The target was a nitroreductase from the Terrabacteria group.

Target sequence: MVFDALFRVFVRLQVAIFRATNGRALSSIRGMPILLLTTVGRKTGQRRTTALMYMRDGDDYVITASNSGGDRHPAWFHNLQASPLVEIEVPGKRLQASASVATPAERERLWPELVRQAPFFDGYRRSTSRSIPMVLLRPR

Starting antibody Fv, with VH and VL each numbered sequentially: VH: QVQLKESGPDLVQPSQTLSLTCTVSGFSVTDYYVHWVRQPPGKGLEWVGTLLYGGATDYNSALKSRLSISRDTSKNQVFLKLSSLETEDTAMYYCTRVFQFGDLLELLDYWGQGTSVTVSS VL: DIQMTQTTSSLSASLGDRVTFSCRASQDIQILVNWYQQKPDGTVKLLIFYAVILYSGVPSRFSGSGSGTDYSLTIANLEQEDFATYFCQQSYDLPPTFGSGTKLEIK

The predicted pose of the binder on its target:
Amino acid sequence: MVFDALFRVFVRLQVAIFRATNGRALSSIRGMPILLLTTVGRKTGQRRTTALMYMRDGDDYVITASNSGGDRHPAWFHNLQASPLVEIEVPGKRLQASASVATPAERERLWPELVRQAPFFDGYRRSTSRSIPMVLLRPR
Amino acid sequence: QVQLKESGPDLVQPSQTLSLTCTVSGFSVTDYYVHWVRQPPGKGLEWVGTLLYGGATDYNSALKSRLSISRDTSKNQVFLKLSSLETEDTAMYYCTRVFQFGDLLELLDYWGQGTSVTVSS
Amino acid sequence: DIQMTQTTSSLSASLGDRVTFSCRASQDIQILVNWYQQKPDGTVKLLIFYAVILYSGVPSRFSGSGSGTDYSLTIANLEQEDFATYFCQQSYDLPPTFGSGTKLEIK
Repeated sequence: MVFDALFRVFVRLQVAIFRATNGRALSSIRGMPILLLTTVGRKTGQRRTTALMYMRDGDDYVITASNSGGDRHPAWFHNLQASPLVEIEVPGKRLQASASVATPAERERLWPELVRQAPFFDGYRRSTSRSIPMVLLRPR
Repeated sequence: QVQLKESGPDLVQPSQTLSLTCTVSGFSVTDYYVHWVRQPPGKGLEWVGTLLYGGATDYNSALKSRLSISRDTSKNQVFLKLSSLETEDTAMYYCTRVFQFGDLLELLDYWGQGTSVTVSS
Repeated sequence: DIQMTQTTSSLSASLGDRVTFSCRASQDIQILVNWYQQKPDGTVKLLIFYAVILYSGVPSRFSGSGSGTDYSLTIANLEQEDFATYFCQQSYDLPPTFGSGTKLEIK
């Protein structure tokens, strides 16, 4: 499809420049820092890499399974539930991390901070009855 | 083929309510955000509001008190209602599809032809 | 709100010319700029997104560039269908905001 091709061009450009510059270029988008998350496909066993906005919570990297407000969780969320040891890439380093889904209390604390930094996430929450998960990535 | 088409009255009076319809084909209004955007004569484009997924909405803060956006998913239509019309609401009104690459990038890839609305007594 | 400024309201050019349109953002928008063509009949089409990526079906004579606050759209080898109004839009933050447009007129 035309949209799949455009998405692949965008992702390839983002990843290529991010990696070539050790994250010095394109390390953020829309005012939020970006990490590359690599998970193991739940059904295929293949490695899959995507770019996600994150924020920090102490030593943890916090990512959000918003799927732009869609009613389904993104594939990477299902993948990391099945295989919680994931790889993340941030400027200058590549790390393994243990993923855990934020508890309701953790989400209640973290969500307002996410919206403060990136207000469009409030629109995503309002777009679905799904409780949008947040995921804590603890570096090993 | 992706198409959007705006329809509604071309002449309305101040204090009345404008009702516009965006009829969509080639995609479902449940799968994409749709913006309403307007262009006053001789001026630039102004975002009016957005239909999000699930029927949620975002509105231009200057218009929010007078604005309602809704949908009919079975007819694949998006509606705009703007009450308490003023002459400054005279504009070409567009609906446009928002294409999103995750949370990272948004672009307006398909636009309706536009519908001209004049608010005059 | 992020303001998008196109200081030139119109340009005149001949078929075959090369023209450049400018757009300035009120803050760094990290190349999150889209460019649109508005025909005289009001029809609007997306040309470029992410400052530099051509949308599907857009001729290669169109190109985009820029960074930070300053962005440009260039049309090489102008053709008859290129005489239209061109405007930029930032996708960095809400609300989405647009430049006022630059009209390209035949000389």

All structures and outcomes here are model predictions, and none was tested experimentally.

## Round 1: VL 92

The VL Tyr92Trp substitution was predicted to reduce affinity sharply relative to the starting design. In CDR-L3, the tyrosine had rested against the target's Arg30 and made hydrogen bonds involving the backbone there and at Gly31. With tryptophan, the model could not place the antibody reliably. The bulkier ring, which lacks a hydroxyl, may not have suited this loop, but no dependable structure showed why. The starting design remained the incumbent.

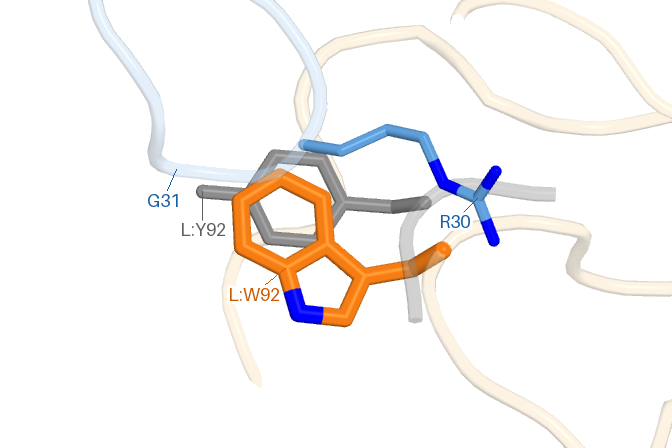
VL Tyr92Trp beside target Arg30 and Gly31, with the old side chain in gray, the new one in orange and the target's residues in blue. These views use one predicted model apiece and draw its polar contacts as dashes; some don't hold up in repeat predictions, and the text doesn't count them.

## Round 2: VH 104 and VL 50

The model suggested that VH Leu104Gln with VL Tyr50Glu left affinity far lower than before. The CDR-H3 leucine had occupied a hydrophobic patch formed by target Phe10, Ile29, Ala51 and Met53. The CDR-L2 tyrosine had covered Phe10, Leu13 and Leu26 and hydrogen-bonded to Gln14.

The variant had no trustworthy binding geometry and was dropped. Placing polar groups against these greasy surfaces was probably costly, although neither change could be blamed individually.

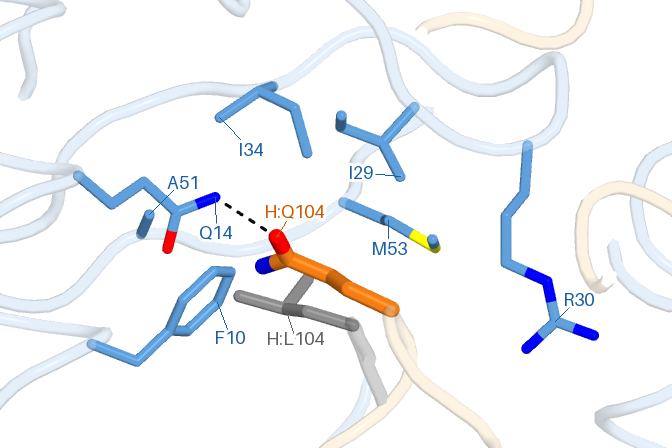
VH Leu104Gln with target Phe10, Gln14, Ile29, Arg30, Ile34, Ala51 and Met53.

## Round 3: VL 32

Applied to the incumbent, VL Leu32Met was predicted to be highly detrimental to binding. The CDR-L1 leucine had leaned on target Ile29 and Arg30, and with methionine the docking became uncertain. A flexible, unbranched chain may have supported that loop less well, though the contacts did not explain so large a loss. Leucine was kept.

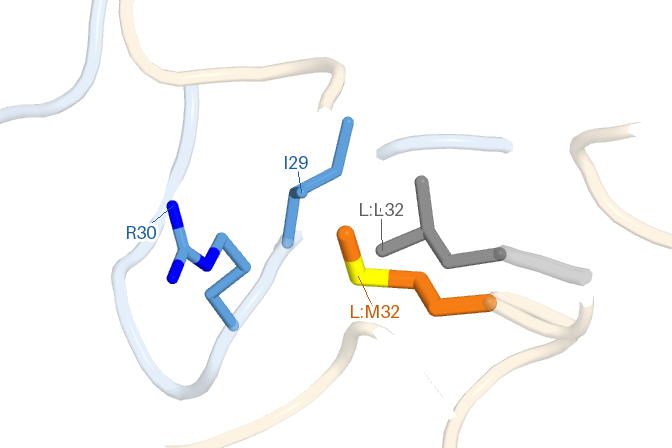
VL Leu32Met near target Ile29 and Arg30.

## Round 4: VL 30

For VL Gln30Glu, the model expected binding to hold. Both side chains hydrogen-bonded to target Ser28 from CDR-L1, so the similarly shaped glutamate seemed to do the same job with no benefit from its charge. Elsewhere, VL Phe49 lost contact with target Leu6. The incumbent stood.

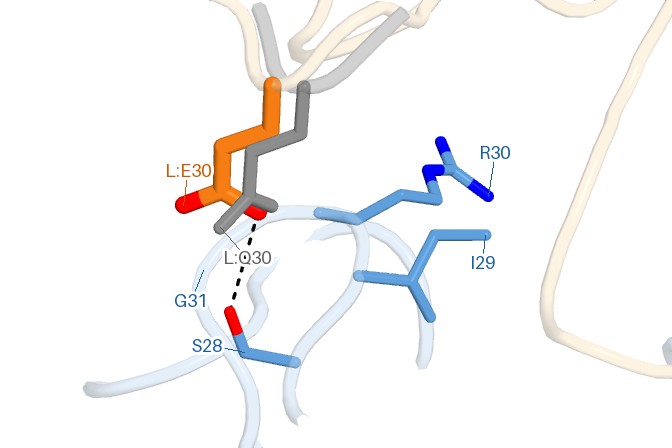
VL Gln30Glu alongside target Ser28, Ile29, Arg30 and Gly31.

## Round 5: VH 53

With VH Tyr53Arg, the predicted interaction was reinforced. The CDR-H2 tyrosine had lain against target Gly69, Gly70 and Ser127. Arginine kept Gly69 and Ser127 and added a hydrogen bond to the backbone of Ser68. A long hydrogen-bond donor plausibly suited this small-residue loop and its accessible backbone.

Nearby, VH Tyr33 gained a hydrogen bond to the Gly123 backbone and VH Leu52 met Arg126. VL Phe49 and VL Tyr55 lost touch with Leu6, and VL Tyr92 lost its backbone bond to Arg30. This variant became the incumbent.

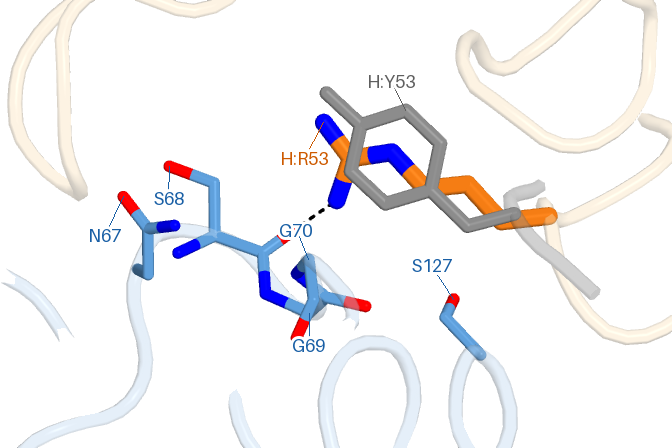
VH Tyr53Arg with target Asn67, Ser68, Gly69, Gly70 and Ser127.

## Round 6: VH 99

The VH Phe99Lys substitution enhanced predicted affinity. The CDR-H3 phenylalanine had sat against target Phe3, which the lysine only grazed. Giving up an aromatic contact did not explain the gain, but a positive charge may have suited the neighborhood of target Asp4. The change was carried forward.

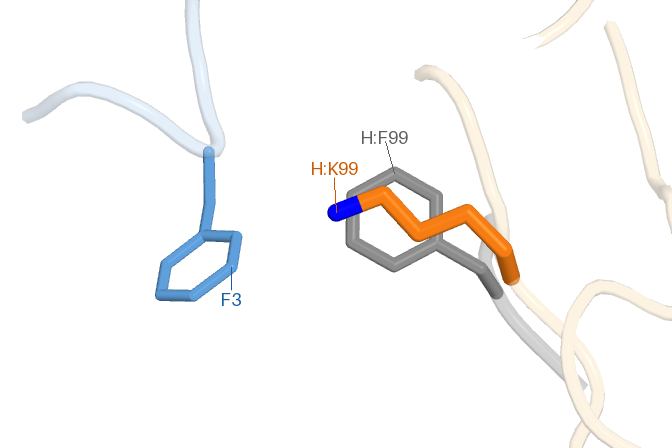
VH Phe99Lys near target Phe3.

## Round 7: VH 34 and VH 100

The model suggested that VH Val34Ile with VH Gln100His left affinity higher than before. Position 34, in CDR-H1, made no consistent target contact with either side chain. In CDR-H3, the glutamine had touched target Ser68, and histidine reached Tyr124 as well. VH Arg53 lost its Gly69 contact, and VH Asp103 lost its backbone bond to Arg30.

The imidazole ring may have fitted better, or isoleucine may have helped from within VH; the round could not separate them. Both changes entered the incumbent.

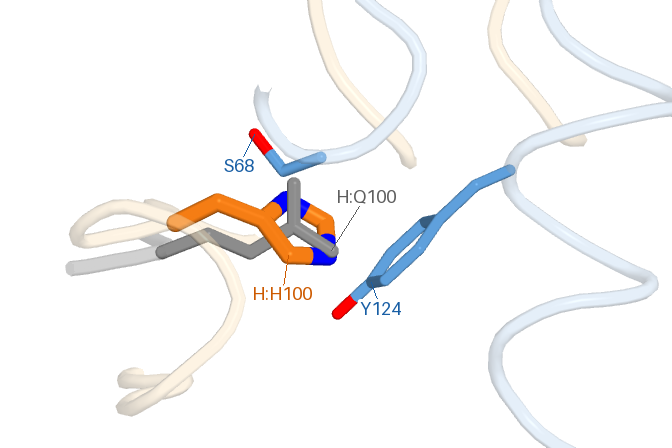
VH Gln100His beside target Ser68 and Tyr124.

## Round 8: VL 55

Applied to the incumbent, VL Tyr55Phe was predicted to be neutral for binding. Either ring contacted target Leu6 from CDR-L2, suggesting that the hydroxyl contributed little. VL Ile53 gained contact with Leu13, while VL Leu32 parted from Arg30 and VL Leu94 from Phe120. The change was not adopted.

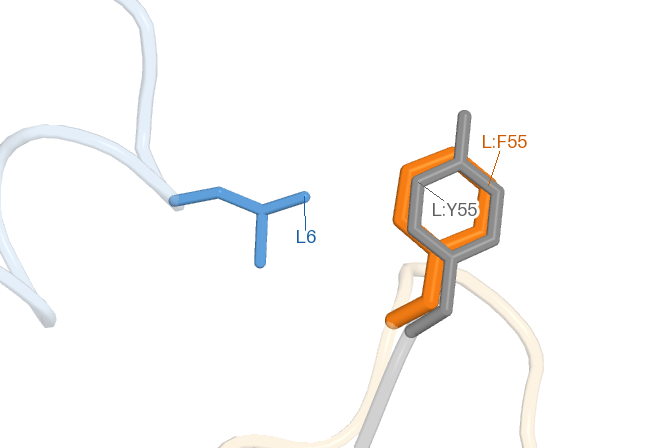
VL Tyr55Phe next to target Leu6.

## Round 9: VL 55

For VL Tyr55Met, the model expected binding to stay about level. Methionine preserved the tyrosine's contact with target Leu6. Together with the phenylalanine result, this implied that a nonpolar surface sufficed here, aromatic or not. Tyrosine stayed.

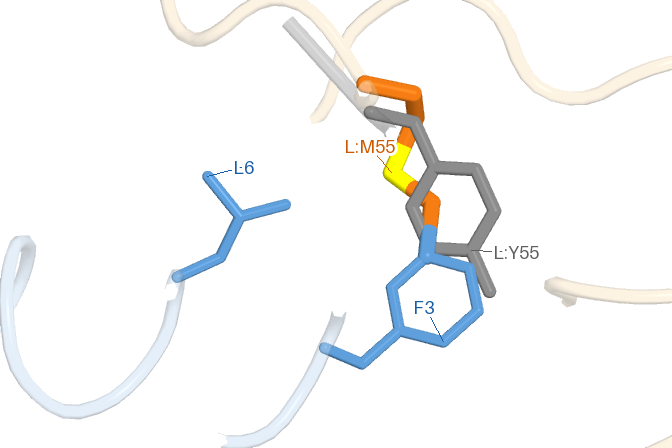
VL Tyr55Met with target Phe3 and Leu6.

## Round 10: VL 91

After VL Ser91Asp, the predicted interaction was essentially undisturbed. Both serine and aspartate made only marginal contact with target Arg30 from CDR-L3, so the nearby opposite charges produced no salt bridge. VL Ile53 picked up Leu13, and VL Gln30 lost a hydrogen bond to the Arg30 backbone. The incumbent was retained.

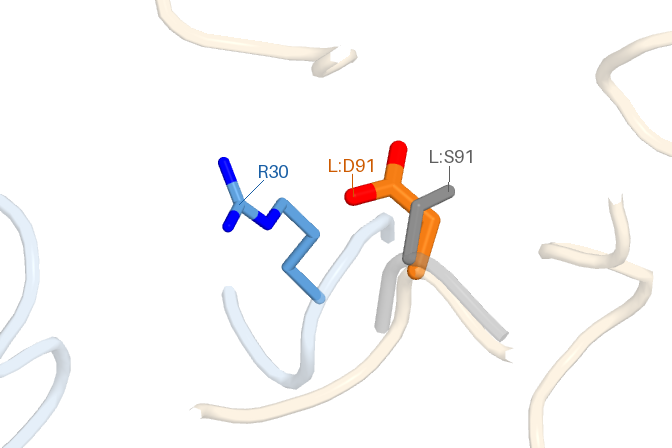
VL Ser91Asp near target Arg30.

## Round 11: VL 32

The VL Leu32Tyr substitution was predicted to enhance affinity. Leucine had contacted target Ile29 and Arg30; tyrosine kept Ile29 and hydrogen-bonded to Gln14. Given the methionine result, length alone seemed insufficient, and a rigid ring with a polar tip was the likelier advantage.

In CDR-H3, VH Phe101 gained contact with Phe10, and VH Asp103 and VH Leu104 formed backbone bonds to Arg30. On the other side of the ledger, VH Tyr33 lost its bond to Gly123, VH Leu52 left Arg126, and VH His100 left Tyr124. The variant became the incumbent.

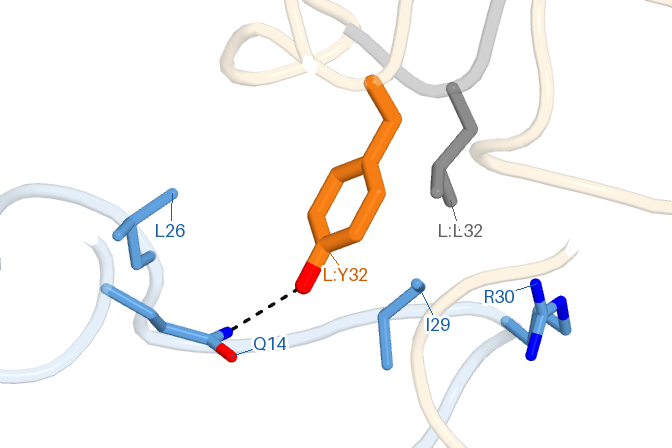
VL Leu32Tyr with target Gln14, Leu26, Ile29 and Arg30.

## Round 12: VH 104 and VL 32

The model suggested that VH Leu104Pro with VL Tyr32Asp left affinity lower than before. The leucine had reached target Phe10, Ile34, Ala51 and Met53. Proline kept Met53 and the backbone bond to Arg30, but otherwise lay against Ile29, Arg30 and Phe120. Aspartate gave up the tyrosine's Gln14 bond and Ile29 contact and only brushed Arg30.

Other contacts shifted, with VH Arg53 losing a bond to Ser68 and VH Gly102 gaining one. Both shorter side chains probably left hydrophobic surface uncovered, though their separate costs were unknown. Neither was kept.

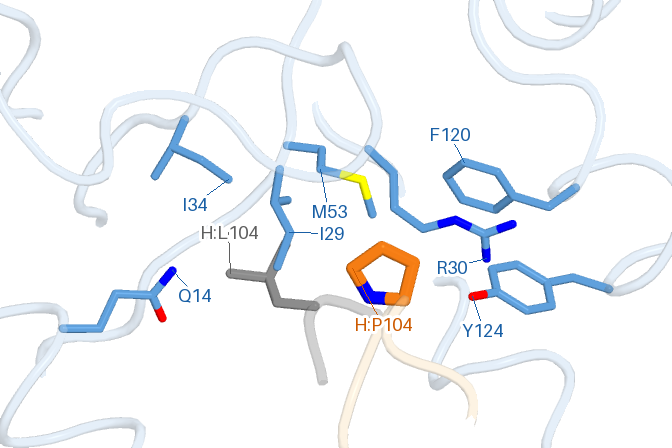
VH Leu104Pro with target Gln14, Ile29, Arg30, Ile34, Met53, Phe120 and Tyr124.

## Round 13: VH 100

Applied to the incumbent, VH His100Asn was predicted to be neutral for binding. Histidine by then touched only target Ser68, as did asparagine, and VH Tyr33 gained a hydrogen bond to that residue's backbone. The ring therefore appeared dispensable in this setting. The incumbent kept histidine.

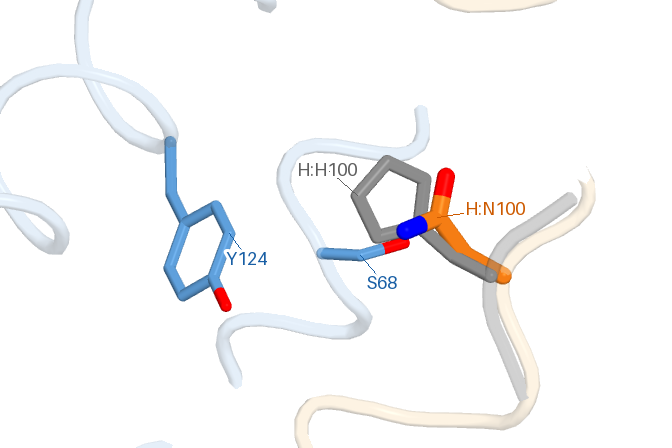
VH His100Asn beside target Ser68 and Tyr124.

## Round 14: VL 50

For VL Tyr50Pro, the model expected binding to fall steeply. Tyrosine had spanned target Phe10, Leu13 and Gln14, whereas proline reached only Phe10. VH Glu106 gained a salt bridge with Arg30, but VH Arg53 lost a bond to Ser68, VH Phe101 left Phe10, and VH Leu104 lost its backbone bond to Arg30. Proline likely covered too little of the target helix and may also have distorted CDR-L2. The change was rejected.

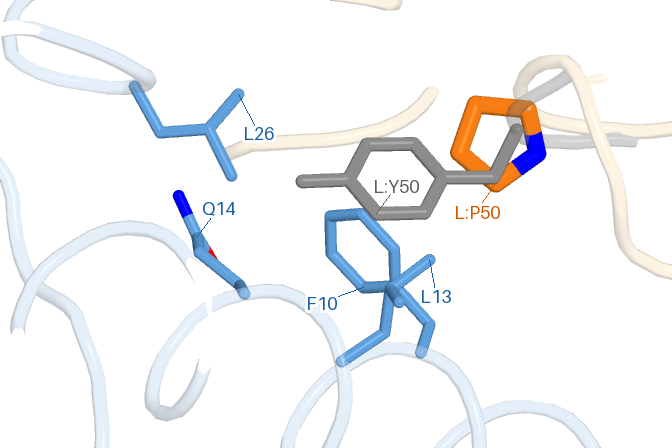
VL Tyr50Pro with target Phe10, Leu13, Gln14 and Leu26.

## The resulting design

The best design came from round 11 and carried VH Val34Ile, Tyr53Arg, Phe99Lys and Gln100His, plus VL Leu32Tyr. It was predicted to bind far better than the starting design, with a confidently modelled interface.

Final sequence: VH: QVQLKESGPDLVQPSQTLSLTCTVSGFSVTDYYIHWVRQPPGKGLEWVGTLLRGGATDYNSALKSRLSISRDTSKNQVFLKLSSLETEDTAMYYCTRVKHFGDLLELLDYWGQGTSVTVSS VL: DIQMTQTTSSLSASLGDRVTFSCRASQDIQIYVNWYQQKPDGTVKLLIFYAVILYSGVPSRFSGSGSGTDYSLTIANLEQEDFATYFCQQSYDLPPTFGSGTKLEIK

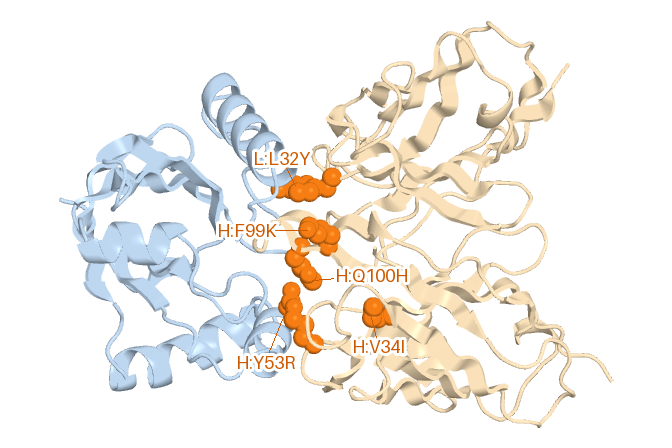
The whole final complex, with the target in pale blue, the binder in pale orange and the side chains that differ from the start as orange spheres.

## What the predictions favored

The predictions favored broad hydrophobic cover of the target helix bearing Leu6, Phe10 and Leu13, supplied chiefly by VH Phe101, VH Leu105, VL Tyr50 and VL Ile53. VH Leu104 extended that cover to Ile34, Ala51 and Met53. Beside target Ile29, tyrosine was preferred at both VL 32, where it bonded to Gln14, and VL 92, where it ultimately bonded to Ser28.

Polar partners suited the target's loops. VH Arg53 bonded to Ser68, VH Lys99 formed a salt bridge with Asp4 in the final model, and VH Asp103, never varied, linked Arg30, Ser66 and Ser68. There was latitude at VL 30, VL 55, VL 91 and VH 100, although acids at VL 30 and VL 91 brought no predicted gain.

The predictions argued against tryptophan at VL 92, methionine at VL 32 and proline at VL 50. On the weaker evidence of paired changes, they also disfavored glutamine or proline at VH 104 and acidic side chains at VL 32 and VL 50.